Mutating a minibinder against a cyclophilin-like protein

The target was a cyclophilin TM1367-like domain-containing protein from a Thermoproteota archaeon, possibly just one domain of it.

Target sequence: MWGLVESVESYLVEVVMPSGKADIEIKRHLSPLTAERLYRNLPKRALVVRDGPKVYLFVEMTSKLEKGRRELRRGEVAFVPSKEALLIALKRMRLPSPVLLLGRVVSGLEVFESAATGQTAHVRRKDEP

The starting minibinder, 88 residues long: MDDEDDFELAFRVLRRMLRKSGDKELIKLIEEIEEQGYGEDDPEYIQRFRRLIAIIIAAVIAKDDYDEYDDDDDDDDRDKEEEEEEDA

Structure prediction before any mutation:
């Protein structure tokens, strides 16, 4: 019988944008199935779409069924199943449909404030050598 | 990164969004356009078409936000009442 790997509490993810780099901390307990799937599928190139205070990174992955929420605070990062995208909230907001909270931006939030539709973001694991 | 790689990324994202929407005619149109090619040897055409695709994606996202009026009708109308609760 293999031992369980329960030691992973969070994943560090780096997002490289034209304007710079940002770090996202994904807290595994918030949406564990989606967080694991995202992290395992990195690195990814993601189309950036900006909609006011919302920055979407289209990561092109399906999600597992998990409990969603409709509120995000500034700097929080969620997965939007219908768009197969990460959503970075630049302001506190309420959303029309539930999203899967993943974590938050821990450095470089200003990089997303400069985000523009049509840019390409490179999303990758930060713990890689 | 190549401009062609970014073009293919944008088009792929658009197609995935449209497939989730269930709009069969739009999906078929996009697939036919993709199969016919877009003059990949003309950089200006590729750049214009990539921009068009990104704009379409942004419009679909904005439409999703607009449809928030189809909510559960719990408390989303209370955004203005939160100021009331501050008492300040």
């Amino acid at each position: 019988m293999w031992g369980l790997v329960e030691s992973v509490e969070s994943y560090l993810v780096e997002v490289v944008m034209p304007s710079g780099k940002a770090d996202i901390e994904i807290k595994r307990h918030l949406s564990p199935l989606t967080a694991e799937r995202l992290y395992r599928n990195l690195p990814k190139r993601a189309l950036v779409v900006r909609d006011g205070p919302k920055v979407y990174l289209f990561v092109e992955m399906t999600s597992k069924l998990e409990k969603g929420r409709r509120e995000l605070r500034r700097g929080e990062v969620a997965f939007v199943p219908s768009k197969e995208a990460l959503l970075i909230a630049l302001k506190r907001m309420r959303l029309p449909s539930p999203v899967l909270l993943l974590g938050r931006v821990v450095s470089g939030l200003e990089v997303f404030e400069s985000a523009a539709t049509g840019q390409t973001a490179h999303v990758r694991r930060k713990d890689e050598p | 990164m190549d401009d062609e790689d970014d073009f293919e990324l944008a088009f792929r994202v658009l197609r995935r969004m449209l497939r989730k929407s269930g709009d069969k005619e739009l999906i078929k149109l996009i697939e036919e356009i993709e199969e016919q090619g877009y003059g990949e040897d003309d950089p200006e055409y590729i750049q214009r078409f990539r921009r068009l695709i990104a704009i379409i994606i942004a419009a679909v996202i904005a439409k999703d936000d607009y449809d928030e009026y189809d909510d559960d009708d719990d408390d989303d109308d209370r955004d203005k009442e939160e100021e009331e609760e501050e008492d300040a």

The site lay mostly on the target's strands, where L47, V49, Y56 and F58 formed a hydrophobic patch. Around it were the charged R45, D51, E60, K83 and E84 and the polar T117 and T120. The binder began with L9, V13 and M17 from helix 1 and I57 and I61 from helix 3 against the patch.

Each candidate was made from the best design so far, called the parent. All structures and changes in binding were computed predictions, and none was checked by measurement.

The first candidate carried A58L and I61H, both in helix 3 (written from here on as A58->L and I61->H), and was predicted to be a stronger binder than the starting design. The binder's I61 had rested against the target's V49, Y56, F58 and K83, whereas histidine only grazed D51. Position 58 lost its light touch on the target's V49 and T117. These losses did not explain the gain, but the binder also moved, bringing its L9 against the target's T120 and its R16 against the target's E84. Both mutations were carried forward.

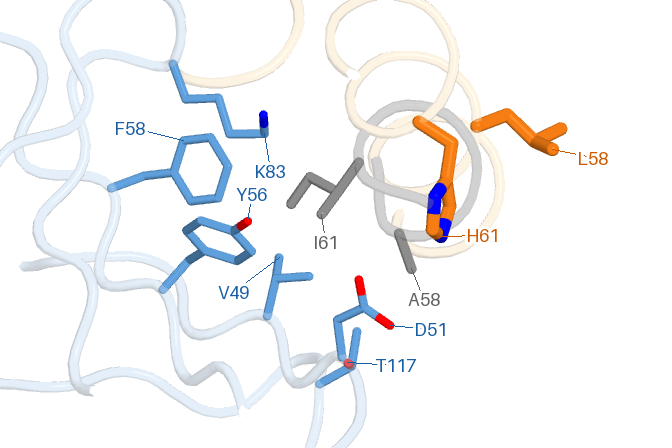
I61->H and A58->L, with old side chains in gray, new ones in orange, and target residues including V49, D51, F58 and T117 in blue. These views use one predicted model apiece and draw its polar contacts as dashes; the discussion ignores those that don't recur across predictions.

With A62->K and D64->M in helix 3, predicted binding went down sharply. The binder's A62 had made no lasting contact, while its D64 had formed a salt bridge with the target's K83. The candidate could not be placed reliably on the target, so the cause stayed unclear, and the parent was kept.

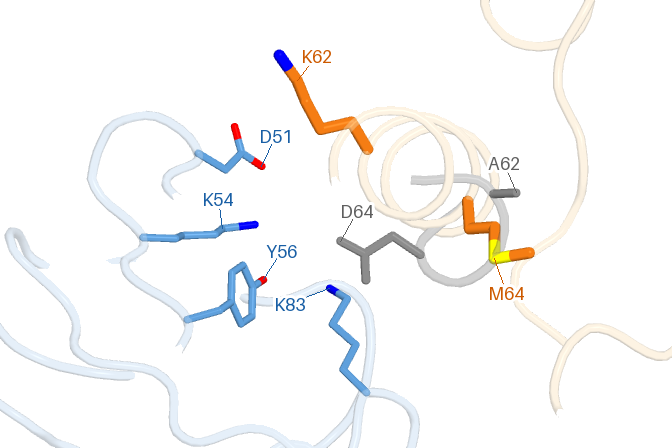
D64->M and A62->K beside the target's D51, K54, Y56 and K83.

Carrying L9->M and V13->T in helix 1, the modelled complex appeared less stable than the parent's. The leucine had lain against the target's R45 and T120, and the valine against L47, F58 and E60. No trustworthy arrangement emerged. Threonine has valine's shape but adds a hydroxyl, which may have suited the hydrophobic patch poorly, though methionine could also have contributed.

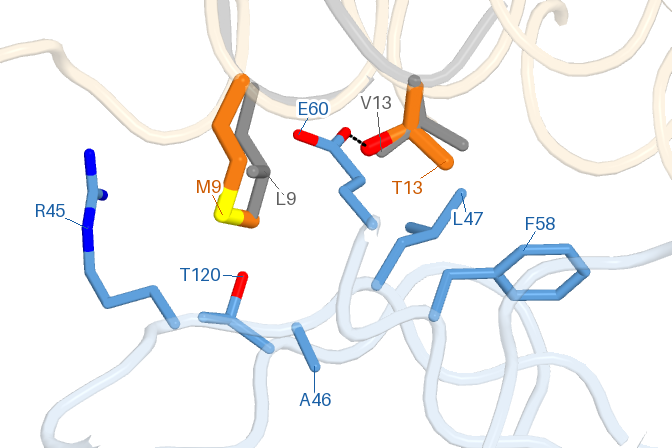
L9->M and V13->T with the target's R45, L47, F58, E60 and T120.

In terms of predicted binding, D6->Q in helix 1 with F49->Y in helix 3 was a step backward. The aspartate had formed a salt bridge with the target's R45 and a hydrogen bond to T120, while neutral glutamine merely brushed G118 and T120. At binder position 49, packing against the target's G118 became a hydrogen bond to its backbone. The binder shifted, and the new bond apparently did not repay the losses.

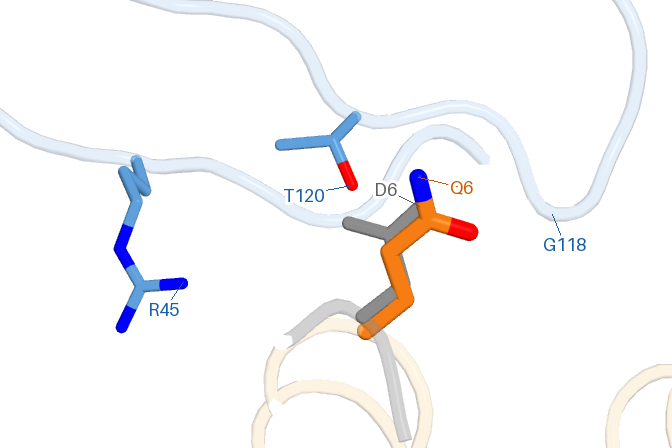
D6->Q near the target's R45, G118 and T120.

The candidate with R16->M in helix 1 and K80->E in helix 4 was computed to be a weaker binder than the parent. The arginine had leaned on the target's E60 and E84 and paired its charge with E84, while the lysine had no stable partner. Methionine cannot make that salt bridge, a plausible cause, although the new complex was too uncertain to inspect.

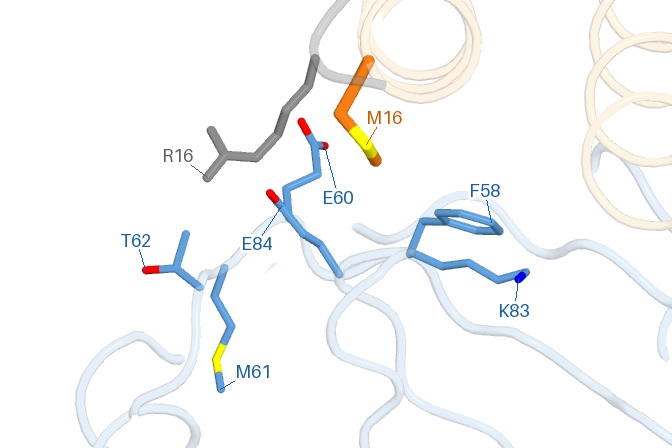
R16->M with target residues including F58, E60, K83 and E84.

When I57->R in helix 3 was combined with E82->Y in helix 4, predicted binding stayed about the same. The isoleucine had packed against the target's T117, whereas arginine only skimmed the target's R50 and T117. In a shifted arrangement, the new tyrosine reached a separate target surface that glutamate had not engaged, lying against K27, L30, G103 and R104 and hydrogen bonding to E76. Gains and losses may have cancelled, and neither mutation was kept.

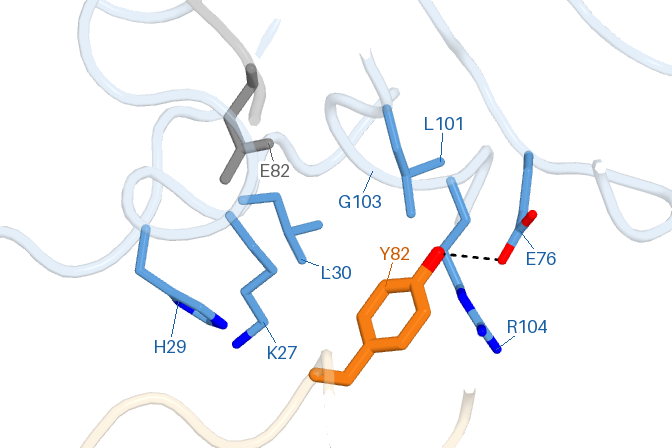
E82->Y near the target's K27, L30, E76 and R104, with the old binder superimposed on the new pose.

With V13->P in helix 1 and D64->Y in helix 3, the modelled complex looked far less stable, and the binder found no dependable placement. The mutations removed a valine that covered the target's L47 and F58 and an aspartate that paired with its K83. Proline also lacks the backbone hydrogen that a helix needs, so it may have distorted helix 1.

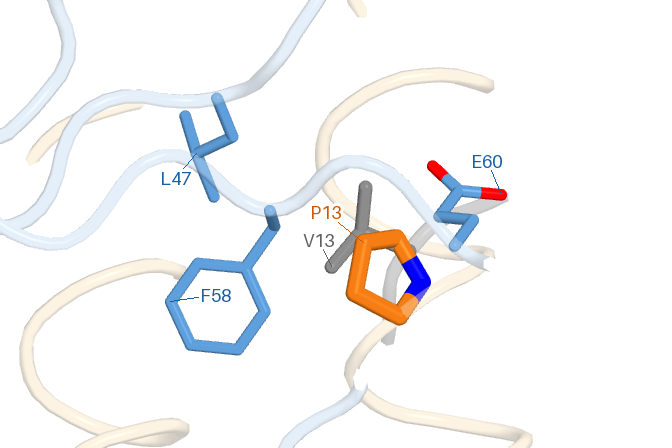
V13->P facing the target's L47, F58 and E60.

For predicted binding, Y38->E in a loop with D64->M in helix 3 was a large improvement over the parent. Position 38 had no consistent target contact before or after. Methionine replaced the salt bridge to the target's K83 with packing, which lysine's long hydrocarbon stem allows. The binder resettled, bringing its L9, L58 and H61 against the target's L47, T117 and Y56 respectively, while its D6 lost the salt bridge to the target's R45. D64->M had fared badly alongside A62->K, so it could not be credited alone. This candidate became the parent.

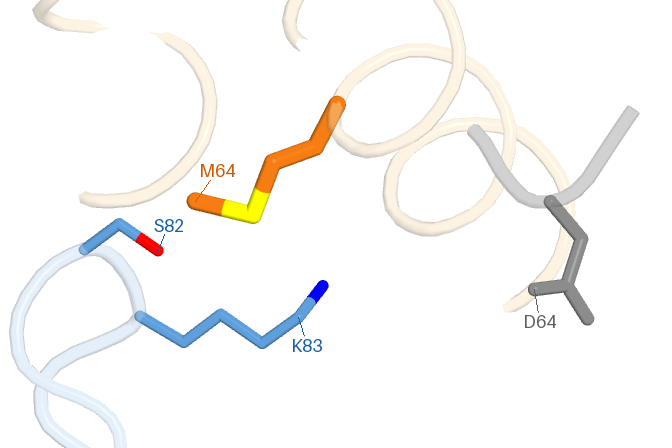
D64->M beside the target's S82 and K83, with the old binder superimposed on the new pose.

Built from that parent, the candidate with D5->S and R12->L in helix 1 was predicted to be much the weaker binder. The backbone of the binder's D5 had hydrogen bonded to the target's R45. Its R12 had sat near that same positive residue but also formed a salt bridge with the target's E60. Losing the bridge may have outweighed any relief from repulsion, though there was no reliable structure to show it.

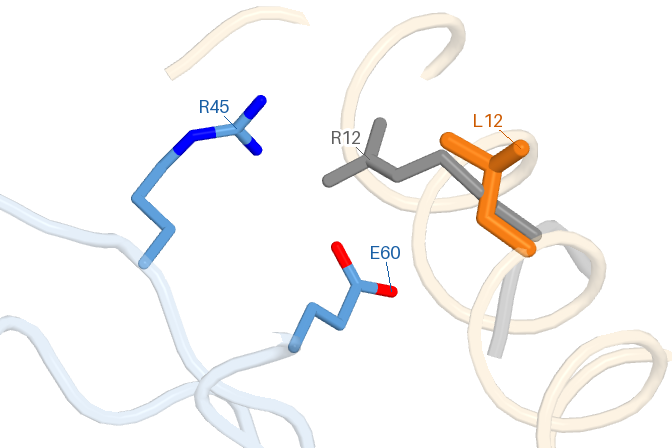
R12->L with the target's R45 and E60.

Making L9->I and K20->R in helix 1 sent predicted binding far down. Where lysine had hardly reached the target's S82, arginine packed against it, hydrogen bonded to its backbone and paired with E84. Isoleucine, however, kept only R45 and L47 of the leucine's target partners, losing A46 and T120. Its branch close to the backbone may have spoiled the fit.

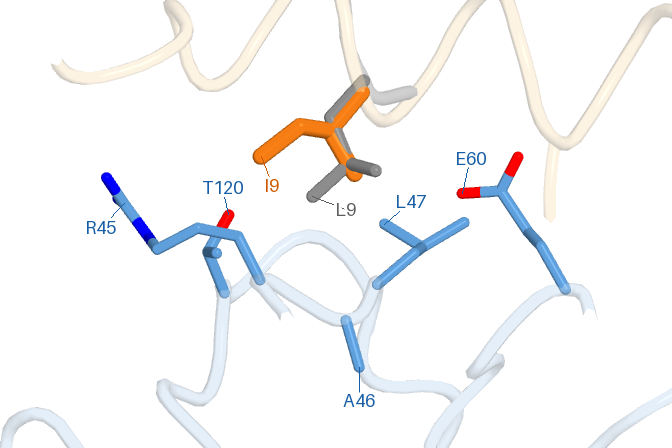
L9->I among the target's R45, A46, L47, E60 and T120.

Carrying L9->Q in helix 1 and E31->K in helix 2, the computed complex appeared far less stable. Position 31 stayed out of the interface. Glutamine exchanged leucine's broad packing for hydrogen bonds to the target's E60 and the backbone of R45, and the binder moved. Polar groups must shed water to form such bonds, which probably made them a poor substitute for a buried leucine.

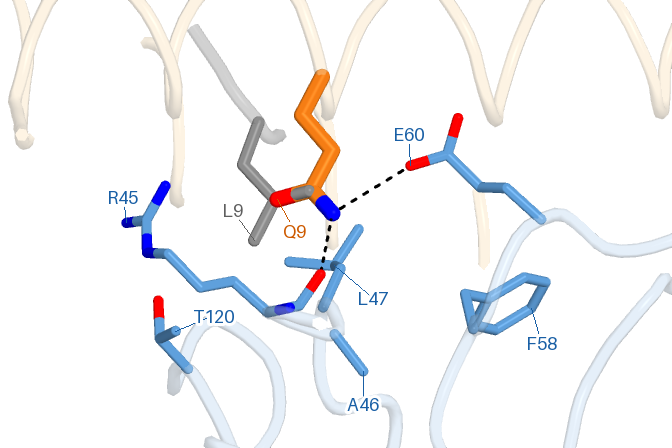
L9->Q with target residues including R45, L47 and E60.

In predicted binding, I57->V and H61->V in helix 3 were a step back from the parent. Position 57 kept the target's L47 and traded T117 for V49 and F58. The histidine had by now been covering the target's V49, Y56, F58 and K83, with a hydrogen bond to K83, and valine retained only the packing on Y56 and K83. As the binder shifted, the smaller side chains may have filled the site less well.

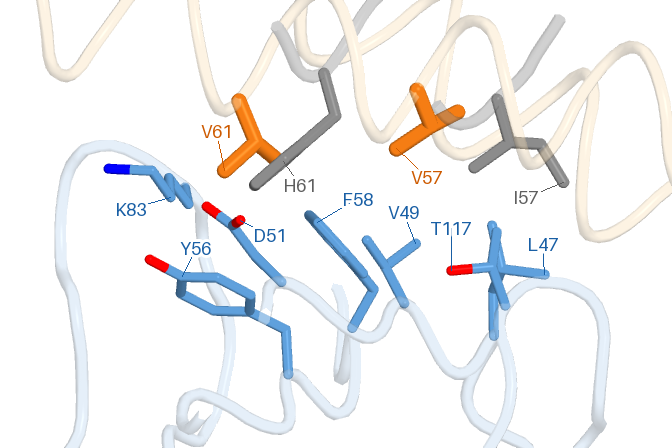
H61->V and I57->V with the target's L47, V49, Y56, F58, K83 and T117.

The candidate with M1->D at the binder's N terminus and A62->K in helix 3 was expected to bind more weakly than the parent. Neither position had been in steady contact, and only the lysine gained a partner, forming a salt bridge with the target's D51. The accompanying shift separated the binder's L58 from the target's T117 and broke the hydrogen bond from its D5 to the target's R45, perhaps costing more than the bridge supplied.

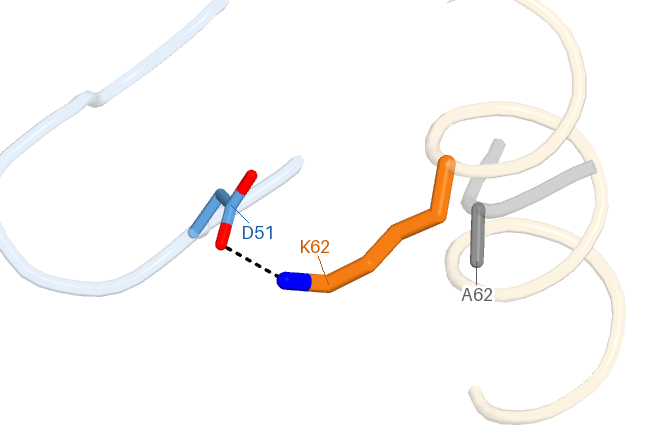
A62->K and the target's D51.

With E40->A in a loop and I55->K in helix 3, computed binding fell steeply. Neither original residue had engaged the target, and the lysine only grazed its T117, so direct contacts explained little. The isoleucine may have supported the binder's own fold. In the altered pose, the binder's L9 and I57 lost the target's T120 and T117 respectively, and its H61 lost the hydrogen bond to the target's K83.

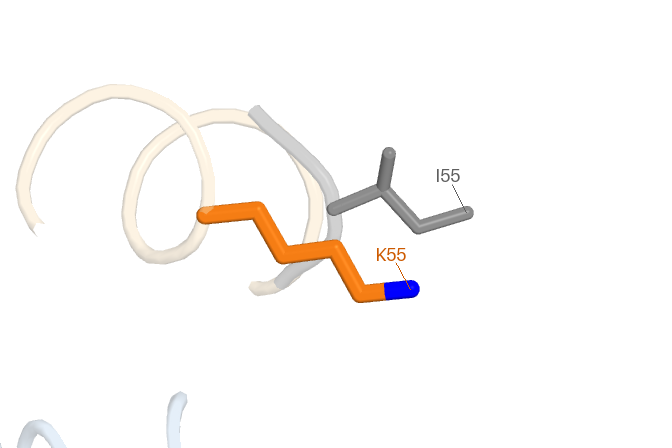
I55->K, with no target residue near enough to be drawn.

Bearing M17->L in helix 1 and D71->H in helix 3, the modelled complex looked much less stable. Leucine kept methionine's contact with the target's F58 and added K83, while position 71 remained uninvolved. The cost may have come from repositioning, which took the binder's I57 off the target's L47 and T117, and its L9 off the target's T120.

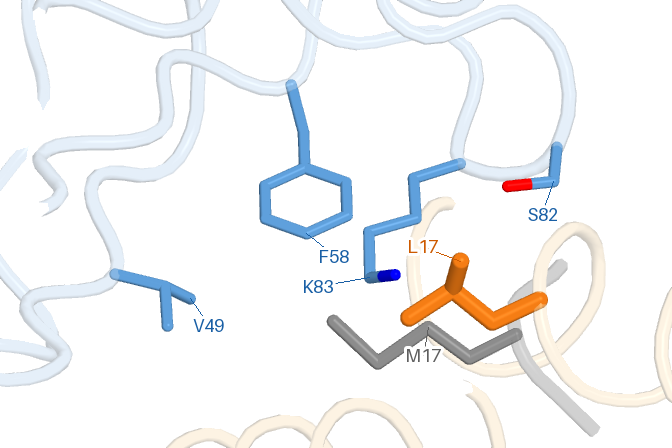
M17->L near the target's V49, F58, S82 and K83.

For predicted binding, L9->M in helix 1 with H61->I in helix 3 was a large step backward. Methionine held on to the target's R45, A46 and L47 but missed T120. Isoleucine, the starting residue at binder position 61, touched the same residues as histidine but could not supply its hydrogen bond to the target's K83. Either loss, or the shift that came with them, could have mattered.

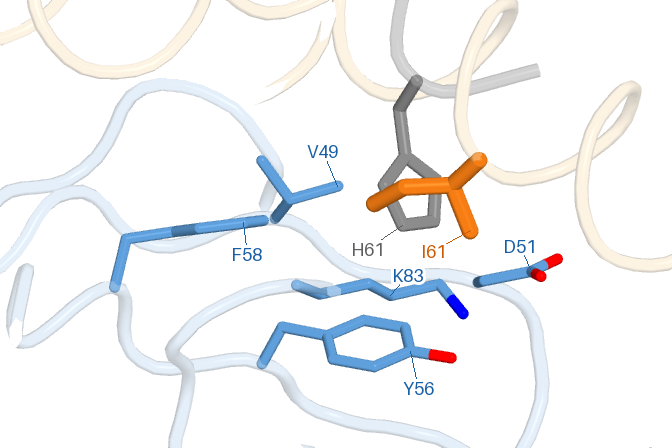
H61->I among the target's V49, D51, Y56, F58 and K83.

The candidate with L9->A in helix 1 and R50->L in helix 3 was predicted to be a far weaker binder, with no convincing placement on the target. The binder's R50 had only brushed the target's G118. The likelier cause was position 9, where alanine's methyl group could hardly span the target's R45, A46, L47 and T120 as leucine had, but the mutations were not tested apart.

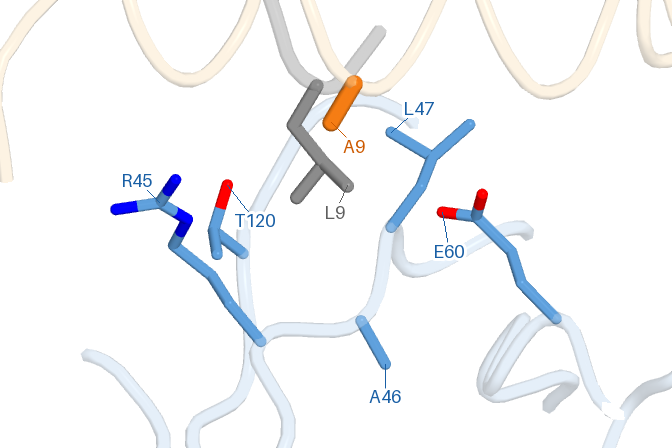
L9->A with the target's R45, A46, L47, E60 and T120.

The best design overall was the eighth candidate, carrying Y38->E, A58->L, I61->H and D64->M. It was predicted to bind far better than the start, and its interface was modelled with confidence.

Final sequence: MDDEDDFELAFRVLRRMLRKSGDKELIKLIEEIEEQGEGEDDPEYIQRFRRLIAIIILAVHAKMDYDEYDDDDDDDDRDKEEEEEEDA

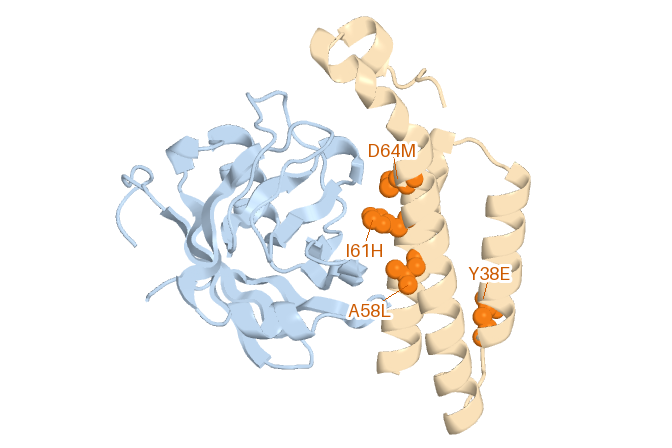
The whole final complex, with the target in pale blue, the binder in pale orange and the side chains that differ from the start as orange spheres.

Against this target, the predictions favored a closely fitted hydrophobic center with complementary charges around it. On binder helix 1, that meant leucine at 9, spanning the target's R45, A46, L47 and T120, with valine at 13 and methionine at 17 over the target's F58. Every candidate that replaced L9 fared worse, although each carried a second mutation. At the rim, the predictions favored keeping the binder's R12 and R16 opposite the target's E60 and E84, and its D5 and D6 by the target's R45 and T120.

On binder helix 3, the favored design had hydrophobic I57 and L58 by the target's T117, a histidine at 61 able both to cover the patch and to hydrogen bond to the target's K83, and methionine at 64 alongside that lysine. The predictions argued against shrinking or reshaping the central side chains, putting polar residues or proline at binder positions 9 and 13, and adding lysine at 55 or 62. New salt bridges at the edge did not rescue candidates that gave up packing elsewhere in the site.